Q: The target is a bacterial NUDIX hydrolase, with this sequence: MIFSGPKVGVGVVVERQGRVLVGQRRGSHGQGHWALPGGHLEAGECPLACAQRELAEETGLQLDEPRLVAVSNDLYPEGLHYLTLFVTGTLGEGEPRCLEPQKCAGWHWFEWDQIPEPRFLSLDNLLHRPLLKPR

The starting nanobody is: QVQLQESGGGLVQAGGSLRLSCAASGSSDPSVRTDWDRQAPGKQRELVATITLNGRTKYADSVKGRFTISRDNAKNTVYLQMNSLKPEDTAVYYCNAEFDENYGDYTEYWGQGTQVTVSS

Predicted starting complex, target first:
Amino acid sequence: MIFSGPKVGVGVVVERQGRVLVGQRRGSHGQGHWALPGGHLEAGECPLACAQRELAEETGLQLDEPRLVAVSNDLYPEGLHYLTLFVTGTLGEGEPRCLEPQKCAGWHWFEWDQIPEPRFLSLDNLLHRPLLKPR
Amino acid sequence: QVQLQESGGGLVQAGGSLRLSCAASGSSDPSVRTDWDRQAPGKQRELVATITLNGRTKYADSVKGRFTISRDNAKNTVYLQMNSLKPEDTAVYYCNAEFDENYGDYTEYWGQGTQVTVSS
């Protein structure tokens, strides 16, 4: 198998009252799969700033005191290879908005053991096969 | 920003062979999927062959055993080897490819097409 990459992605882990924010992807890769907010790390961008930017762009929520909490090695069946960095922090007030409806069908809060299937590979790897496990 | 350029079409006698190329520019990554489609005059466009980044291939029944799709990732080029050509293979052949441009947000591109004409 030949892989394209590796590339670096960022997944944003935001929690309220023990529940995590996830949404169903729209688009060609992972359509219908449940995923964290996130996206591609841009050249020259700090992963912590990337997490803040992606969360704001996708949901309008502010992430304060961002910190890296996990890493996953994502080998997609299509031959894509991503290293995904997971960033969490303190969440500001307000409810998530669906600001990129062409990319996401809406945002929902689930308990960690209740996140619906199917899950996007990076989220599934975070849950079951992280390289750096959250505390 | 990605551009697909088909080449290799032309006029060929029945029973002959042609090799089509689909060269991609504007991306350093290979496509995650490339299709060859064809459209004959007065007919709907049909899928001829597919190749994915991981090497899986599919063919239309009408071309199985005669056509072979392959890729050269170093040249960012996908090929369609067409053997034992028949007049009913006459069509404009298009390449269509998807590229991963933002963490799994695939963007689809089409070439302009190349004419294949098979004479009896």
């Amino acid at each position: 198998m030949i892989f394209s990459g590796p590339k670096v992605g960022v997944g944003v882990v935001v929690e309220r009252q023990g529940r995590v924010l996830v949404g169903q992807r729209r688009g060609s890769h992972g359509q219908g799969h449940w995923a964290l907010p996130g996206g591609h790390l841009e050249a020259g961008e700090c992963p912590l700033a990337c997490a803040q930017r992606e969360l704001a762009e996708e949901t309008g929520l502010q992430l304060d005191e961002p910190r890296l909490v996990a890493v996953s090695n994502d080998l997609y069946p299509e031959g894509l290879h991503y290293l995904t960095l997971f960033v969490t922090g303190t969440l500001g007030e307000g409810e998530p908005r669906c600001l990129e409806p062409q990319k996401c069908a809406g945002w929902h809060w689930f308990e960690w053991d209740q996140i619906p299937e199917p899950r996007f590979l990076s989220l599934d790897n975070l849950l079951h096969r992280p390289l750096l496990k959250p505390r | 920003q990605v551009q697909l350029q088909e080449s290799g079409g032309g006029l060929v006698q029945a029973g002959g062979s042609l090799r089509l190329s689909c060269a991609a520019s504007g991306s350093s990554d290979p496509s995650v999927r490339t299709d060859w489609d064809r459209q004959a005059p007065g007919k709907q466009r049909e899928l001829v062959a597919t190749i994915t980044l991981n090497g899986r291939t599919k063919y239309a029944d009408s071309v199985k055993g005669r056509f072979t799709i392959s890729r050269d990732n170093a040249k960012n080029t996908v090929y369609l080897q067409m053997n034992s050509l028949k007049p009913e293979d006459t069509a404009v052949y298009y390449c269509n490819a998807e590229f991963d441009e933002n963490y799994g947000d695939y963007t689809e591109y089409w070439g302009q097409g190349t004419q294949v004409t098979v004479s009896s």

A: Every structure and every verdict on binding here comes from computation rather than measurement.

Q: What does Y103K/D105Y do to the nanobody?

A: The pair is predicted to destabilize the complex greatly. In the parent, binder Tyr103 lies against target Gly9, Gly39, His40, Tyr82 and Phe120 and hydrogen-bonds to Thr84 and Ser122, while binder Asp105 forms salt bridges with target Arg25 and Lys103. The variant cannot be placed reliably. Lysine may suit the tyrosine's pocket poorly, but either replacement could be responsible. The starting design remains the parent.

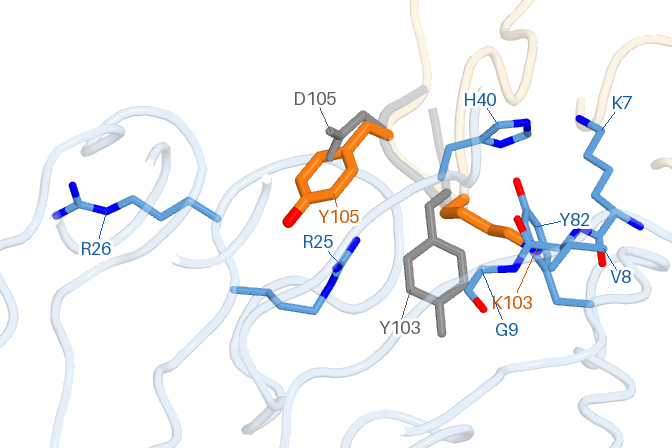
Y103K/D105Y is laid onto the parent's pose near target Gly9, Arg25, His40 and Tyr82, with old side chains gray, new ones orange and target residues blue. In every panel, a dashed line is a polar contact in that particular model; the text follows the consensus of the predictions, so the two can differ.

Q: What about L53Q, in CDR2?

A: This variant is expected to be a much stronger binder and becomes the parent. Binder Leu53 rests against target Ser4, Glu78, Gly79 and Leu80. Glutamine keeps the Gly79 contact, and its backbone hydrogen-bonds to that of Glu78. Binder Thr52 and Asn54 also gain contacts with target Glu78 and Gly79, respectively, suggesting that the polar residue lets CDR2 settle better against this loop.

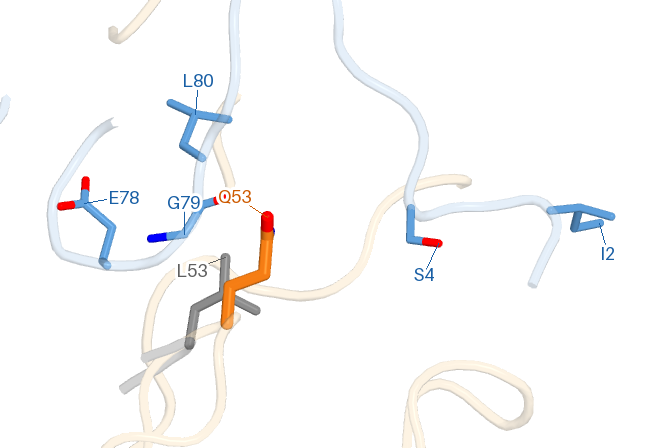
L53Q is shown with target Ser4, Glu78, Gly79 and Leu80.

Q: How does S28D/T52S/Y106P fare?

A: It is less likely to bind, by the model, so the parent stays. Binder Asp28 gains a backbone hydrogen bond with target Phe3, and binder Ser52 still touches target Glu78. Proline at 106 keeps target His29 and bonds through its backbone to target Ser28, but gives up the tyrosine's contacts with Glu78 and Leu80. Binder Asp105 also loses its salt bridge to target Arg25. These losses may outweigh the gains.

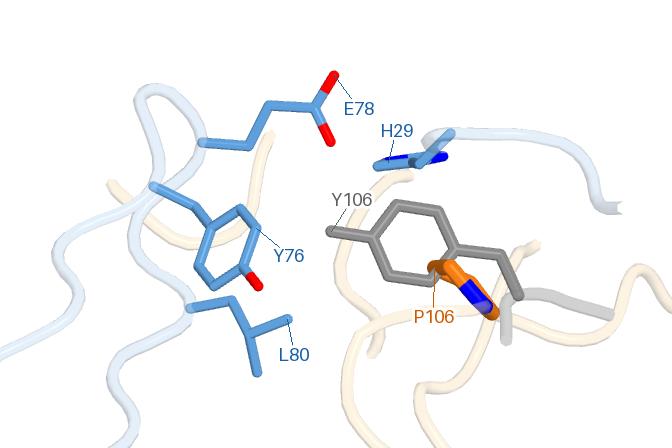
Y106P is shown with target His29, Glu78 and Leu80.

Q: And Q53E/Y106G?

A: A much weaker binder is expected, and neither replacement is kept. Binder Glu53 only grazes the target loop at Glu78, perhaps repelled by its like charge, and binder Gly106 has no ring to lay against target His29, Glu78 and Leu80. Elsewhere, binder Asp100 loses its backbone hydrogen bond to target Lys7.

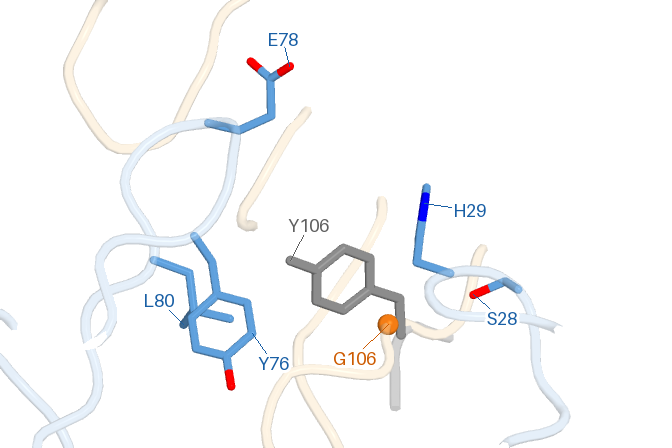
Y106G appears beside target Ser28, His29, Glu78 and Leu80.

Q: What happens with D100W/Y103T, both in CDR3?

A: The model makes binding far less likely, and the parent is retained. Binder Asp100 ordinarily pairs with the charge of target Lys7, touches Leu80 and hydrogen-bonds to Tyr82. Tryptophan removes the acid, while threonine at 103 is probably too small for the tyrosine's pocket. With no dependable pose for the variant, both explanations are inferences.

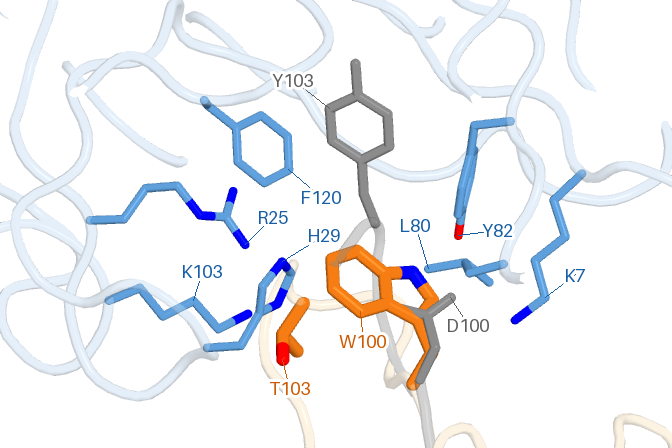
D100W/Y103T is overlaid on the parent's pose among target Lys7, Leu80, Tyr82 and Phe120.

Q: What does D29W/N102D do?

A: It is predicted to stabilize the complex, and both replacements carry forward. In CDR1, binder Trp29 trades the aspartate's salt bridge with target Lys7 for broad contact along Phe3, Gly5, Pro6 and Lys7. Binder Asp102 keeps the hydrogen bond to the backbone of target His40 and adds a salt bridge to target Lys103, though it sits near the target's negative Glu54. Either the packing or the new charge pair could explain the gain.

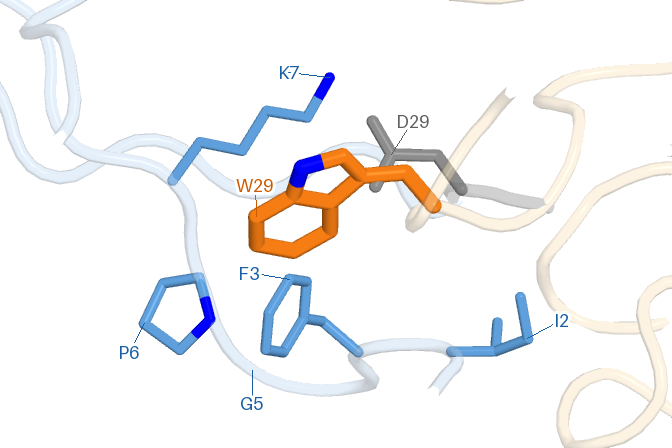
D29W is shown along target Phe3, Gly5, Pro6 and Lys7.

Q: How about T52R/E98Y?

A: This variant is expected to bind far more weakly and is dropped. Binder Thr52 sits against target Glu78, whereas binder Glu98 has no consistent partner. Arginine might seem a natural match for Glu78, yet no trustworthy pose emerges. Its bulk may crowd CDR2, or the tyrosine may disturb CDR3.

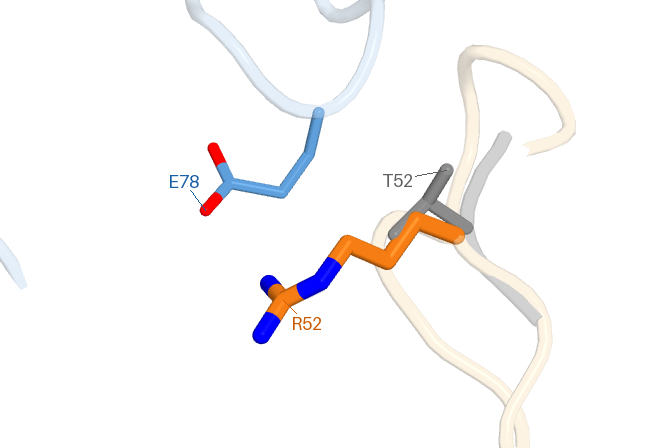
T52R is laid onto the parent's pose beside target Glu78.

Q: And S28Y/D100Q?

A: Severe destabilization is predicted, so the parent stands. There, binder Ser28 touches target Phe3 and shares a backbone hydrogen bond with it. Glutamine at 100 cannot reproduce the salt bridge to target Lys7, a plausible cost, but the variant's placement is uncertain and the larger residue at 28 may also matter.

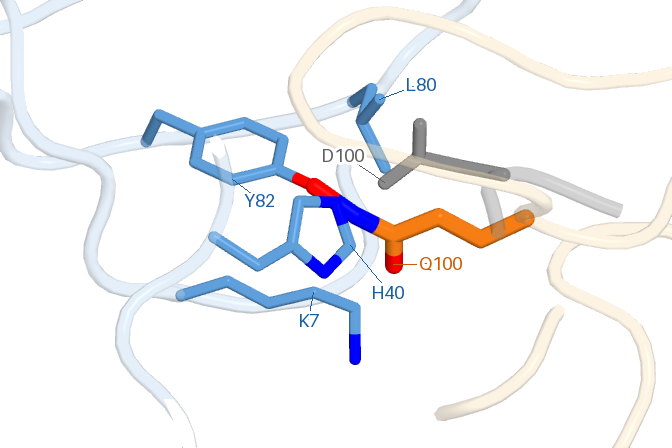
D100Q is shown with target Lys7, His40, Leu80 and Tyr82.

Q: What comes of W29S/Y106L?

A: It is about as likely to bind as the parent, by the model, and is not adopted. Binder Ser29 exchanges the tryptophan's packing for a hydrogen bond to target Lys7. Binder Leu106 still touches target His29 but loses target Ser28 and Leu80. New contacts from binder Pro30 to target Ser4 and binder Val32 to target Glu78 may compensate.

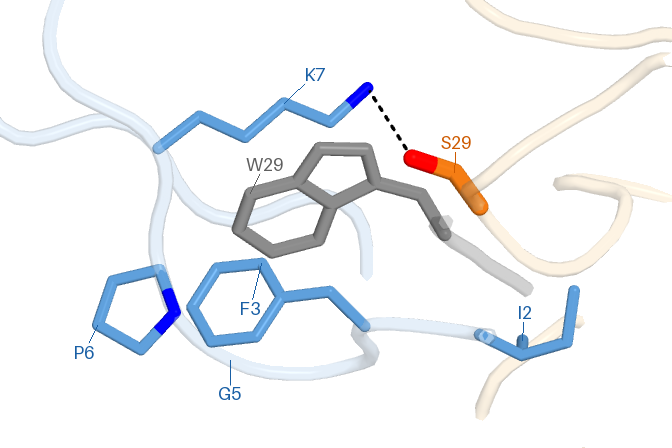
W29S appears beside target Phe3, Gly5, Pro6 and Lys7.

Q: What about P30L/Q53W/D102S?

A: The expectation is a far weaker binder, leaving the parent in place. In the parent, binder Pro30 touches target Ile2, binder Gln53 hydrogen-bonds to the backbone of target Glu78 and Gly79, and binder Asp102 pairs with target Lys103. The variant finds no convincing pose. Tryptophan may be too bulky at 53, and serine removes a charge pair, but their effects cannot be separated.

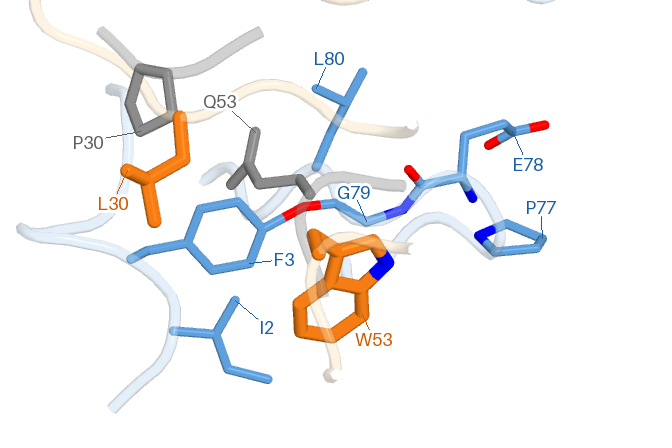
Q53W and P30L are shown with target Ile2, Phe3, Glu78 and Gly79.

Q: How does Y103W/Y106L compare?

A: It is more likely to bind, by the model, and becomes the parent. Binder Trp103 retains target Gly39, Tyr82 and Phe120 and the hydrogen bond to Thr84. It gives up Gly9 and the hydrogen bond to Ser122, but now presses against Val10, Gly11, Gly38, Thr84 and Ser122. Binder Leu106 keeps target Ser28 and His29 while losing Leu80. Fuller occupation of the pocket by the larger ring is a likely reason, though that replacement is not isolated.

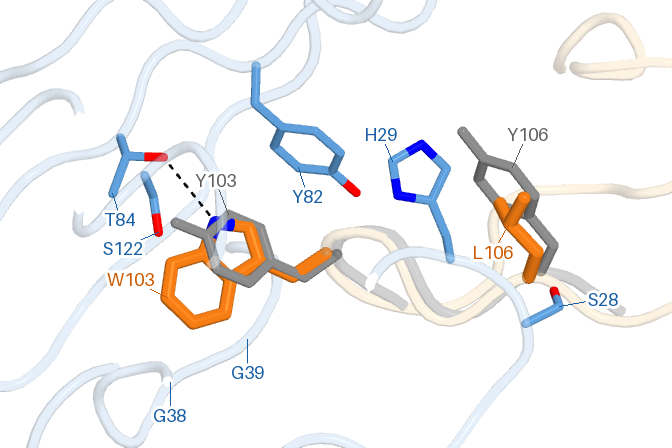
Y103W/Y106L is shown among target His29, Gly38, Gly39, Tyr82, Thr84 and Ser122.

Q: What does D100E do?

A: It is predicted to destabilize the complex sharply, so aspartate stays. Binder Asp100 engages target Lys7 through both backbone and side chain while also contacting Leu80 and Tyr82. Glutamate has the same charge and just one more methylene, yet the binder can no longer be placed with confidence. This site appears to need precise reach, with charge alone insufficient.

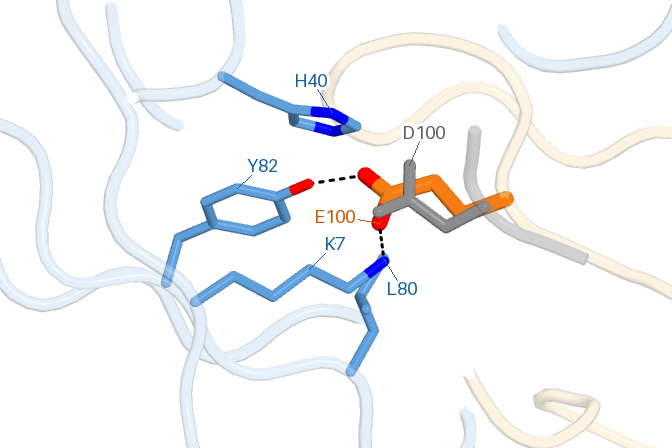
D100E is shown with target Lys7, His40, Leu80 and Tyr82.

Q: And P30L/D102G?

A: Predicted stability is essentially unchanged, and the parent is kept. Binder Leu30 still touches target Ile2, adding Ser4 and a backbone hydrogen bond with Phe3. Binder Gly102 loses the bonds to target His40 and Lys103, but also removes the like charge near Glu54. Gains and losses may cancel.

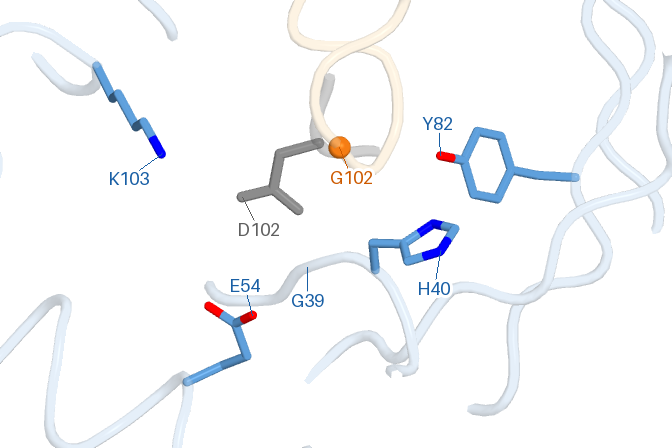
D102G appears with target His40, Glu54, Tyr82 and Lys103.

Q: What happens with R56G/D102S?

A: This variant is expected to be a weaker binder and is set aside. Glycine removes the hydrogen bond from binder Arg56 to the backbone of target Pro77. Binder Ser102 merely brushes the target, without the aspartate's bonds to His40 and Lys103. Binder Gln53 and Asp105 also lose bonds to target Gly79 and Lys103, respectively, so the cost may be spread across both loops.

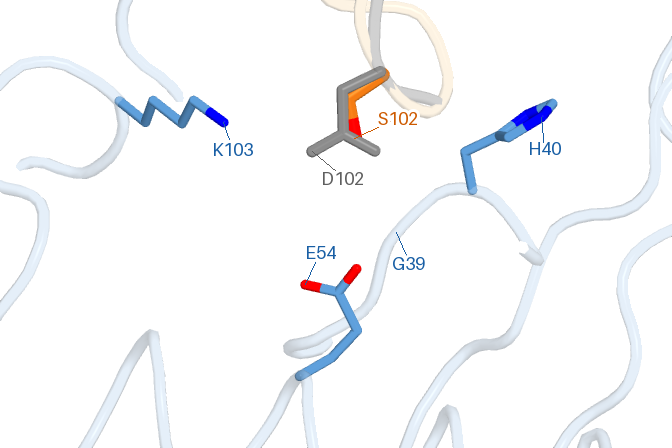
D102S is shown near target Gly39, His40, Glu54 and Lys103.

Q: How does P30V/E98M/D105G fare?

A: It is predicted to stabilize the complex and becomes the parent. Binder Val30 exchanges proline's contact with target Ile2 for contact with Ser4 and a backbone hydrogen bond with Phe3, possibly because valine has the amide hydrogen that proline lacks. Binder Gln53 gains a bond to the backbone of target Ser4. However, binder Met98 loses glutamate's hydrogen bond to target Ser28, and binder Gly105 forfeits salt bridges to target Arg25 and Lys103, so the contacts only partly explain the result.

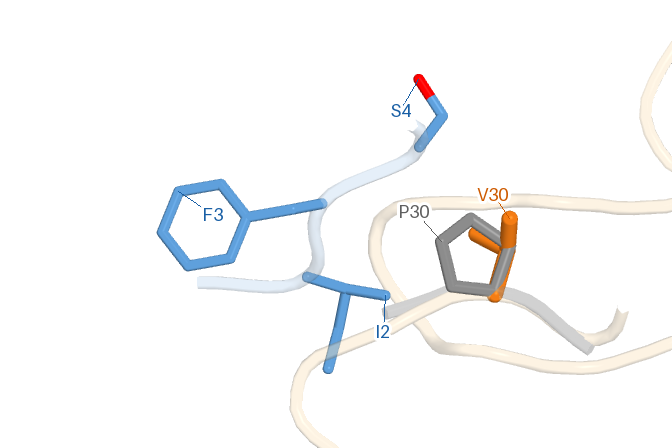
P30V is shown beside target Ile2, Phe3 and Ser4.

Q: What about T52L/D100S?

A: By the model, it is far less likely to bind, and neither replacement is kept. No reliable arrangement is found. Serine cannot supply binder Asp100's salt bridge to target Lys7, and leucine may fit against target Glu78 less well than threonine.

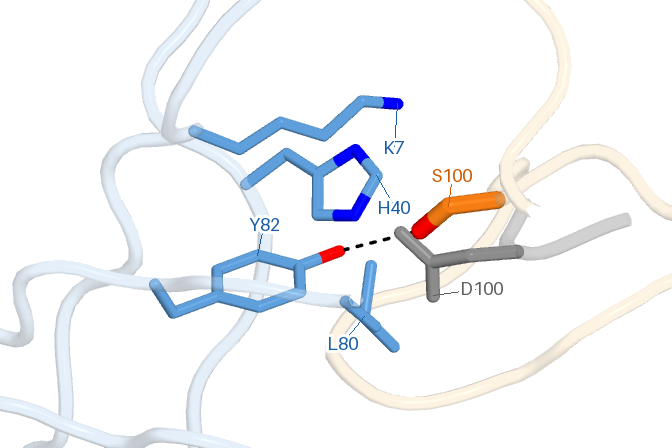
D100S appears with target Lys7, His40, Leu80 and Tyr82.

Q: Which design is best overall?

A: The one carrying D29W/P30V/L53Q/E98M/N102D/Y103W/D105G/Y106L has a confidently predicted interface and is expected to bind much more strongly than the start. Its sequence is: QVQLQESGGGLVQAGGSLRLSCAASGSSWVSVRTDWDRQAPGKQRELVATITQNGRTKYADSVKGRFTISRDNAKNTVYLQMNSLKPEDTAVYYCNAMFDEDWGGLTEYWGQGTQVTVSS

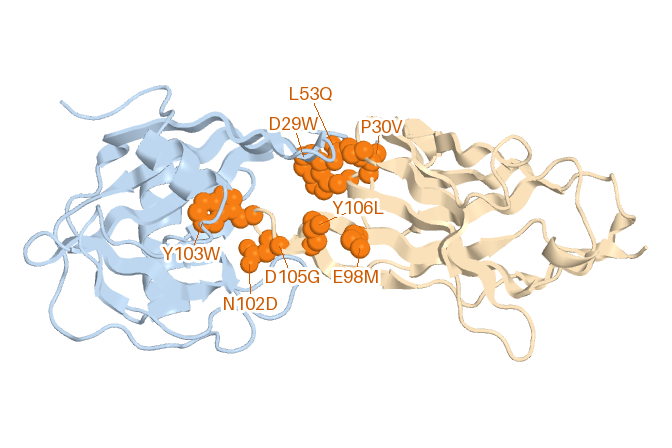
The whole final complex has the target in pale blue, the binder in pale orange and side chains that differ from the start as orange spheres.

Q: What does this target want from a binder?

A: In CDR3, the predictions favor aspartate at 100, facing target Lys7 and Tyr82, and a large aromatic at 103, with tryptophan in the best design, filling the pocket around target Gly39, Thr84 and Phe120. In CDR2, they favor glutamine at 53 and a compact threonine at 52 against target Glu78 and Gly79. In CDR1, they favor backbone bonding from positions 28 and 30 to target Phe3, with binder Trp29 alongside. Binder positions 29, 102, 105 and 106 appear more forgiving.

The predictions argue against replacing binder Asp100, even with glutamate. More tentatively, since these replacements come in combinations, they disfavor lysine or threonine at 103, long side chains at 52, and glutamate or tryptophan at 53.